A helical minibinder against a DoxX family protein

The target was a DoxX family protein from a Candidatus Manganitrophaceae bacterium. Its binding site was a largely hydrophobic surface formed by helices, with charged residues at its margins.

Target sequence: MHKLIALLKAGETPWGSIYLRVLALTYLGLAGVHFAGLLDYGDVRLEKMTTAAKTVSLIYGQIFAIGAVGLWMRRPWGVGLFFLIAFSQLAVYAGFPELIATTDKGLQTLEGFINYHISTLAIFALIRIQGR

The starting design was a 67-residue minibinder that met this surface mainly through its first helix and the loop after it.

Starting sequence: NDKIIAILILLHILFQLDFFDSIVDYYFDDDDGGGSPKTKKIKKIYKKIRDKIRDFAERLLIKVLRQ

Predicted structure:
Amino acid sequence: MHKLIALLKAGETPWGSIYLRVLALTYLGLAGVHFAGLLDYGDVRLEKMTTAAKTVSLIYGQIFAIGAVGLWMRRPWGVGLFFLIAFSQLAVYAGFPELIATTDKGLQTLEGFINYHISTLAIFALIRIQGR
Amino acid sequence: NDKIIAILILLHILFQLDFFDSIVDYYFDDDDGGGSPKTKKIKKIYKKIRDKIRDFAERLLIKVLRQ
């Protein structure tokens, strides 16, 4: 319990504070691109999206946006959403990639999301291990 | 180890720009290669912001490495 609470309070440390704001900016961008697909604004057309892709875009567009707010404000609940988003998207994109993406370009993009989440978790862990 | 943490964060930012380049290409690239006026405008704005972030991160990285 105490170790989990300490991780959620990363925003009270100098380097944790800086990294949470970096995460917030990238989360805002990711929220935007998930919503772009749903709004049929780009080349990823709504009518060509699988039911799973529509569901992922709707859920993650909202939760990335909410997480971005929490991470920018350096709130413990924003860090909680960071863990929720990172682990859940890793599970979905690594476990069920063909349900989400039907093209080689789409599958390559999912691999990018996997690498992104692994790297953010790794950097966060390194910052927290240093205790700063 | 503040220097090491700063270097890691700056390198991570630069790495994430490559990821966002691929995301923009996937979501806002036209199949016919011409692109609509809306997607061209969005990509132009993104590239402007990306270049500013890259320049800032690179300058900070050089400054940190020179310490």

Structures and outcomes alike were computed, so every verdict came from a model rather than an experiment. Each variant was made by mutating the current lead, the best binder design up to that point, and was compared with it.

Ile9Leu+Phe28His changed a first-helix residue that rested on the target's Trp15 and Ile127, and a loop residue that lay against its Ala36 and Gly42. The variant was predicted to bind worse and was dropped. The model could not place it reliably, leaving no new contacts to interpret. Either the altered branching at position 9 or the more polar ring at 28 may have spoiled a hydrophobic fit.

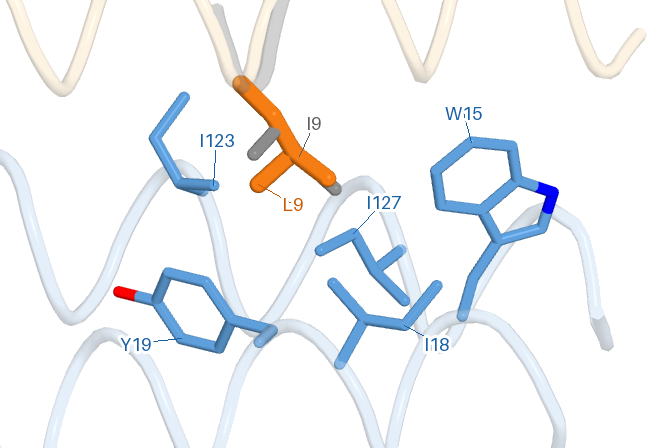
Ile9Leu near target Trp15, Tyr19 and Ile127, with the old side chain gray, the new one orange and target residues blue. These views use one predicted model apiece and draw its polar contacts as dashes; the description keeps to bonds found in a majority of the models.

Asp29Pro+Arg59Glu replaced a loop aspartate that formed a salt bridge with target Lys105 and a backbone hydrogen bond to the like-charged target Asp43. Arg59, in the binder's second helix, had no lasting target contact. Against this target, the variant was predicted to be about as good a binder as the current lead, which was retained. Pro29 leaned on target Asp43, and relief of charge repulsion may have offset the lost bonds.

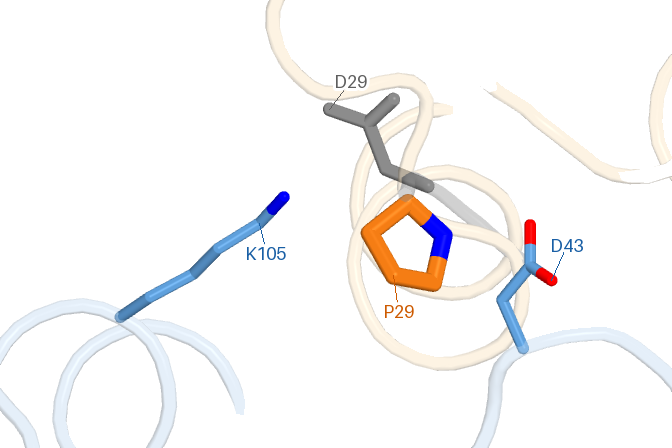
Asp29Pro beside target Asp43 and Lys105.

Ile5Leu+Asp30Glu altered a helix residue touching target Trp15, Gln130 and Arg132, and a loop residue whose backbone bonded to target Asp43. The variant showed essentially unchanged predicted binding and was set aside. Both positions kept their contacts and Leu5 also reached target Ile127, while binder Asp29 lost its salt bridge. These conservative exchanges apparently balanced out.

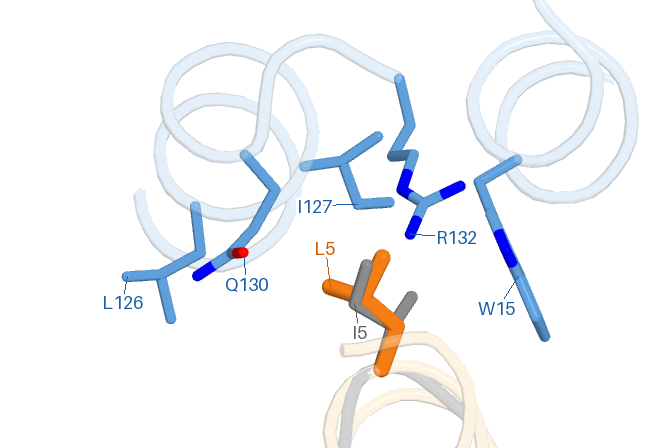
Ile5Leu among target Trp15, Ile127, Gln130 and Arg132.

Asn1His+His12Phe+Asp30Leu replaced residues hydrogen-bonded to target Gln130, Tyr19 and Asp43, respectively. His12, in the first helix, also lay against target Ser119, Thr120 and Ile123. The variant roughly kept its computed affinity, and the lead stayed. Phe12 occupied the same patch and added target Val22, while His1 only grazed the target and Leu30 made no consistent contact. Hydrophobic packing may have compensated for the missing hydrogen bonds.

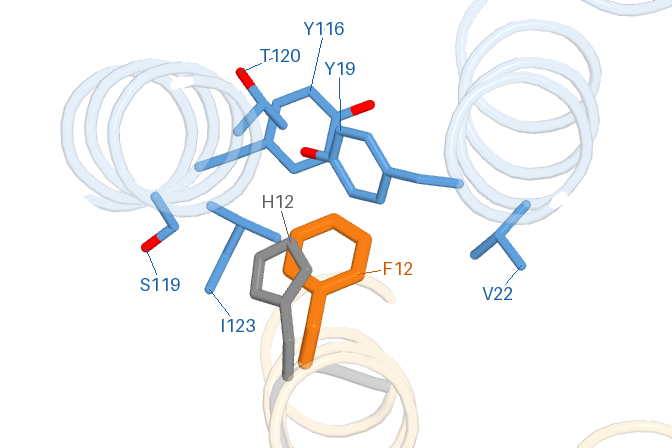
His12Phe with target Tyr19, Val22, Ser119, Thr120 and Ile123.

Gln16Asn+Asp29Leu+Asp30Glu shortened a helix side chain resting on target Tyr116 and changed the loop aspartates bonded to target Asp43. By the model's reckoning, the variant bound about as well as the current lead and did not replace it. Asn16 touched target Thr26 as well as Tyr116, and Leu29 kept the backbone bond but gave up the salt bridge. That charge pair again seemed dispensable.

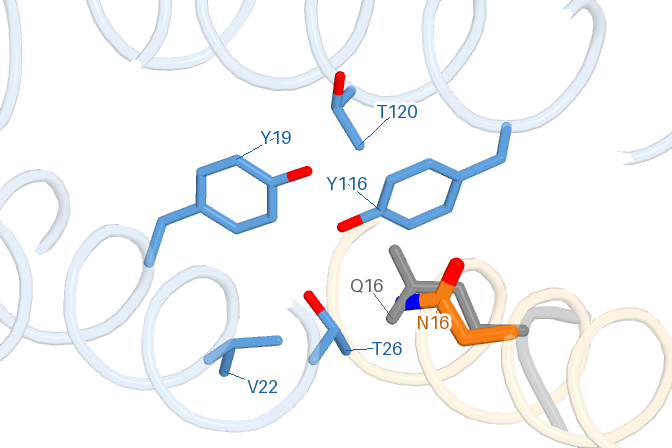
Gln16Asn near target Thr26 and Tyr116.

Phe19Tyr+Tyr27Ser changed aromatic residues of the first helix. Phe19 sat against target Leu30, Gly112, Phe113 and Tyr116, while Tyr27 covered target Val33 and Val44 and shared a backbone hydrogen bond with target Asp43. Predicted to bind far worse, the variant was discarded. No dependable bound arrangement emerged. Burying a hydroxyl at position 19 or removing the ring at 27 could each have been costly.

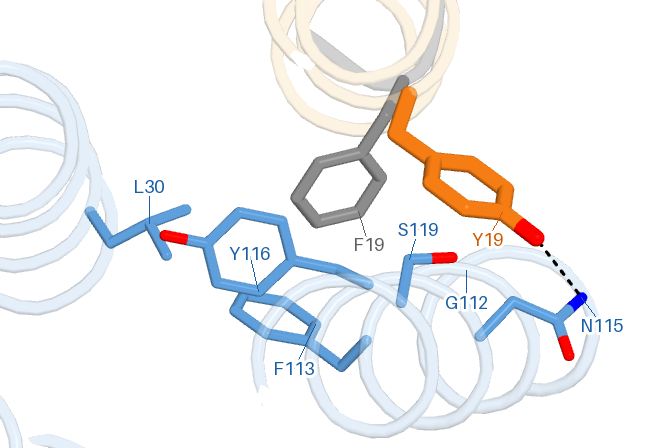
Phe19Tyr with target Leu30, Gly112, Phe113 and Tyr116.

Phe20Leu+Tyr26Glu replaced one helix residue lying over target Thr26, Gly29 and Leu30, and another touching target Val44, Lys105, Gly106 and Thr109. The variant was modelled as a worse binder than the current lead and was rejected. Its position on the target was uncertain. Each mutation removed a broad ring, so lost packing was a plausible cause, as was the cost of partly burying a glutamate.

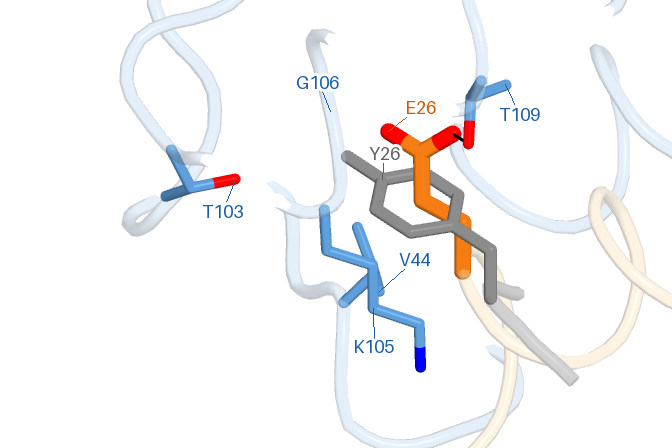
Tyr26Glu beside target Val44, Lys105, Gly106 and Thr109.

Asn1Glu+Asp25Gly changed the terminal residue bonded to target Gln130 and a helix residue whose backbone bonded to target Lys105. The variant showed much the same predicted binding and was not taken forward. Glu1 merely brushed target Gln130 and Arg132, and binder Asp29 lost its salt bridge. Gly25 preserved the backbone bond, which needs no side chain, perhaps explaining why it was tolerated.

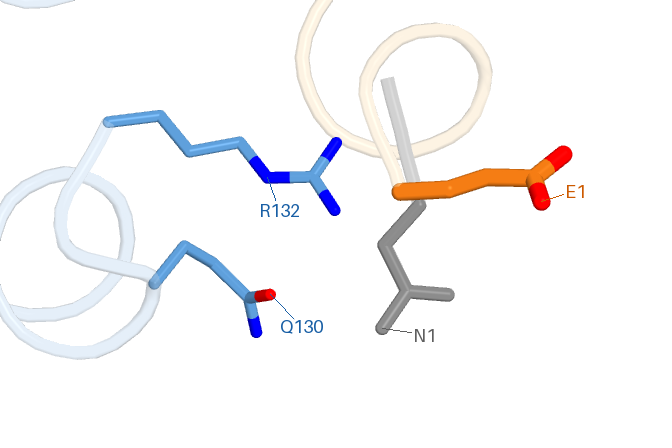
Asn1Glu near target Gln130 and Arg132.

Ile23Val+Asp29Met trimmed a helix residue in contact with target Val33 and Phe113 and replaced the aspartate paired with target Lys105. The variant held about the same computed affinity, leaving the lead in place. Val23 reached the same partners, and Met29 retained only the backbone bond to target Asp43. The smaller side chain apparently covered its patch adequately.

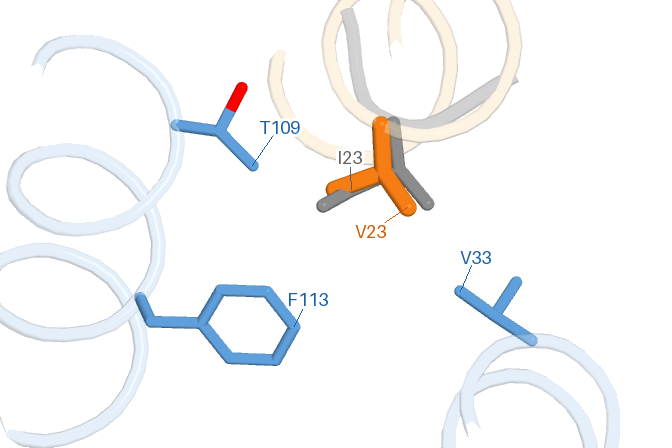
Ile23Val with target Val33, Thr109 and Phe113.

Ile9Pro+Tyr27Phe altered the isoleucine on target Trp15 and Ile127 and the tyrosine on target Val33 and Val44. The model judged the variant a far weaker binder than the current lead, which stood. It could not be positioned with confidence. Proline lacks the backbone hydrogen that a helix needs, making Pro9 the likelier culprit, although loss of the Tyr27 hydroxyl could also have mattered.

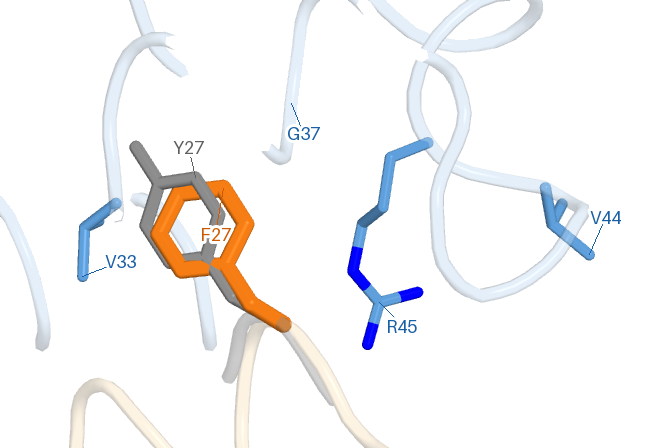
Tyr27Phe among target Val33, Gly37, Val44 and Arg45.

Phe15Gln+Ile23Leu changed a helix residue that scarcely reached target Ser119, together with the isoleucine on target Val33 and Phe113. The variant was predicted to bind better and was kept as the current lead. Gln15 remained peripheral, Leu23 rested on target Phe113 alone, and binder Phe28 gained contact with target Tyr41. These contacts did not clearly explain the gain. Leucine's preference for helices, or a polar residue at the interface edge, may have helped.

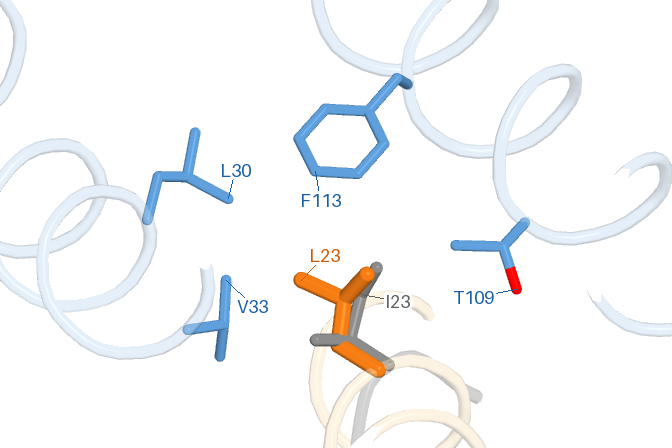
Ile23Leu near target Leu30, Val33, Thr109 and Phe113.

Gln15Arg+Phe19Leu replaced that glutamine near target Ser119 and the ring against target Leu30, Gly112, Phe113 and Tyr116. Toward the target, the variant was a better predicted binder than the current lead and succeeded it. Arg15 made no persistent contact, and Leu19 kept all the ring's partners except Leu30. Along the helix, binder Ile9 traded target Ile127 for Tyr19 and Val22, binder Ile5 picked up Ile127, and binder His12 lost its hold on Tyr19. The smaller leucine may have let the helix settle differently, but its effect could not be separated from the arginine's.

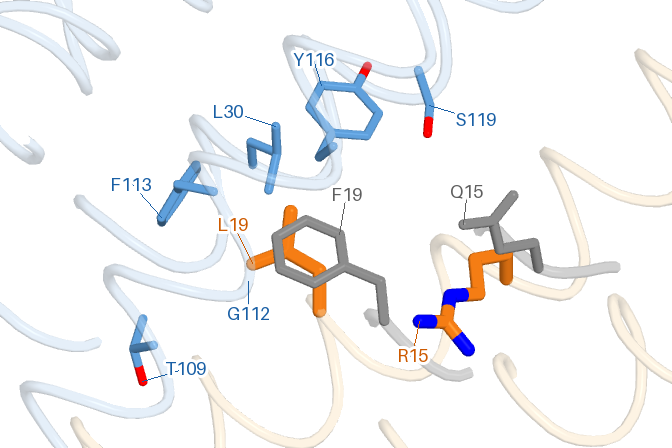
Phe19Leu and Gln15Arg with target Leu30, Gly112, Phe113, Tyr116 and Ser119.

Leu8Phe+Gln16Phe put rings at two helix positions. Leu8 had only skimmed target Ile123 and Leu126, whereas Gln16 now hydrogen-bonded to target Thr26 and lay against target Tyr116. The variant showed far poorer predicted binding and was abandoned. Phe8 packed against its neighbours and Phe16 added target Leu30, but the bond to Thr26 vanished, and binder Phe20, Ser22 and Val24 each lost contact with a partner. The added bulk may have wedged that stretch of helix away.

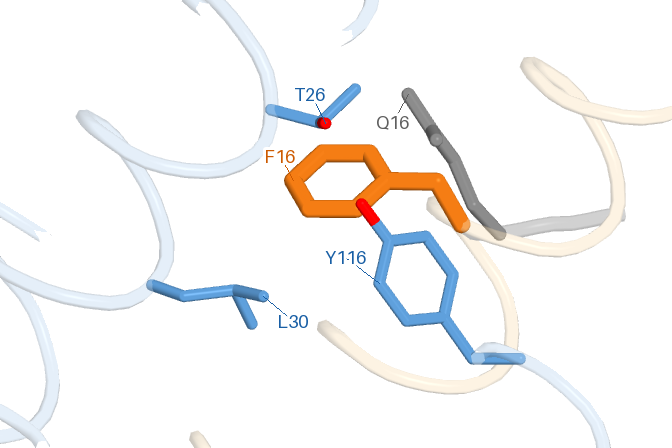
Gln16Phe beside target Thr26, Leu30 and Tyr116.

His12Leu+Tyr26Phe+Asp29Pro spanned helix and loop. In the current lead, His12 touched target Tyr116 and Ile123, and Tyr26 touched target Met49, Lys105 and Gly106. Asp29 paired with target Lys105 and bonded through its backbone to target Arg45. The variant gained predicted affinity and became the lead. Leu12 added target Tyr19 and Thr120, and binder Leu8 closed onto target Ile123, while Phe26 lost Lys105 and Pro29 hardly touched the target. Better nonpolar packing around position 12 was a reasonable explanation, though no mutation was tested alone.

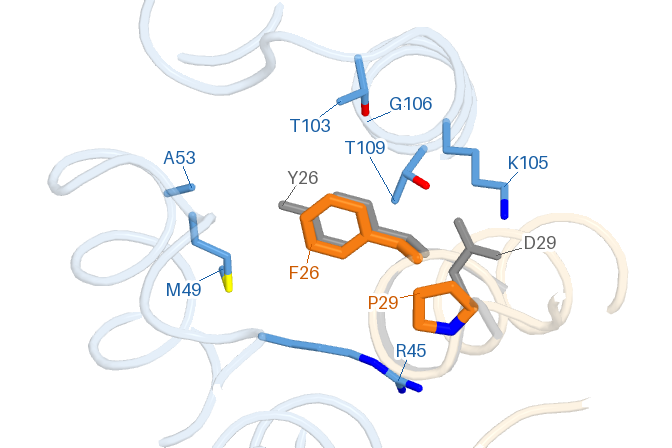
Tyr26Phe and Asp29Pro with target Arg45, Met49, Lys105 and Gly106.

Arg15Gln+Phe20Ile exchanged an arginine with no stable partner and a ring spread over target Thr26, Gly29, Leu30 and Val33. By the model's estimate, the variant was a weaker binder than the current lead, which remained. Gln15 hydrogen-bonded to target Ser119 and the backbone of target Asn115, but Ile20 reached only Leu30, and binder Ser22 lost its bond to the backbone of target Thr109. The new polar contacts probably could not repay the loss of the ring, in keeping with the earlier variant containing Phe20Leu.

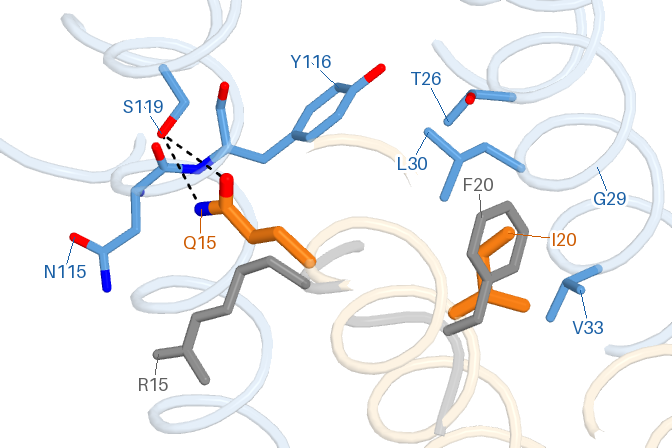
Phe20Ile and Arg15Gln with target Thr26, Gly29, Leu30, Val33, Asn115 and Ser119.

Asn1Ser+Val24Ile changed the terminal residue, whose backbone bonded to target Gln130, and a helix valine on target Val33. The variant was predicted to bind better and was kept. Both new residues preserved those contacts, while binder Tyr27 gained target Met49 and binder Leu23 lost target His34. Isoleucine may have filled the space by Val33 more fully, but the contacts left the cause open.

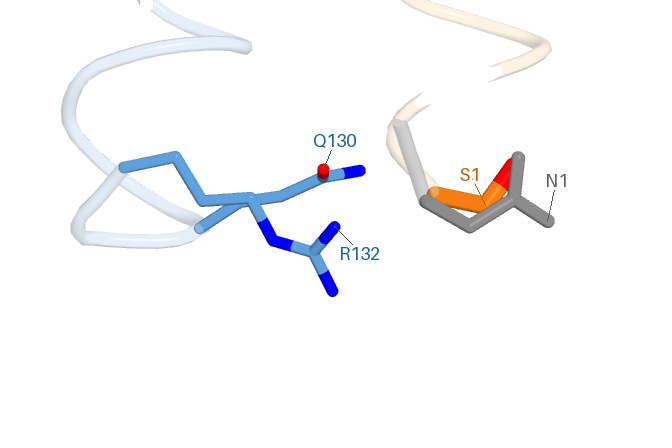
Asn1Ser beside target Gln130 and Arg132.

That variant was the best design overall, with far better predicted binding than the start and a confidently modelled interface. It carried Asn1Ser+His12Leu+Phe15Arg+Phe19Leu+Ile23Leu+Val24Ile+Tyr26Phe+Asp29Pro.

Final sequence: SDKIIAILILLLILRQLDLFDSLIDFYFPDDDGGGSPKTKKIKKIYKKIRDKIRDFAERLLIKVLRQ

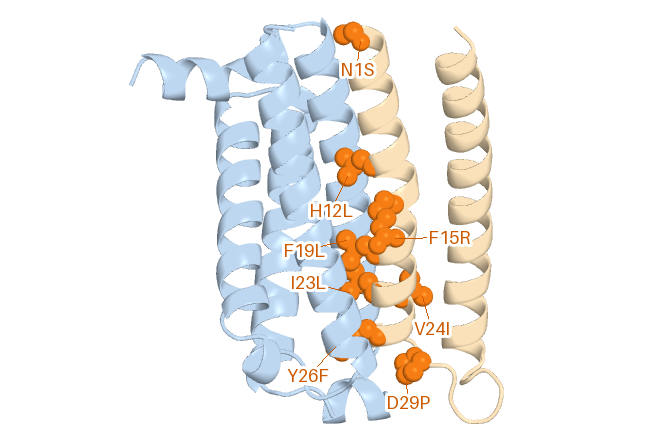
The final complex, with the target pale blue, the binder pale orange and side chains that differ from the start as orange spheres.

The predictions favored an unbroken helix with a mostly aliphatic face. Binder Ile5, Ile9 and Leu12 covered the target's Trp15, Tyr19, Val22, Ile123 and Ile127, leucines at 19 and 23 met its Phe113, and Ile24 met its Val33. Rings at binder positions 20, 26, 27 and 28 lay over target glycines, where the absence of a side chain probably left room for them. Polar residues had specific places, with binder Gln16 bonded to target Thr26 and Ser22 to target Thr109. At the margins, binder Asp2, Asp31 and Lys38 paired with target Arg132, Arg45 and Asp40, while binder positions 1, 29 and 30 tolerated varied side chains.

Because mutations always came in groups, the cautions remained inferences. The predictions disfavored variants that replaced Ile9, Phe20 or Tyr27, put proline within the helix, or placed rings at 8 and 16 together. They also disfavored those that made the aromatic positions 19, 26 or 28 more polar. Side chains that let the whole helix lie against the target appeared to count for more than added bulk or extra hydrogen bonds at the edge.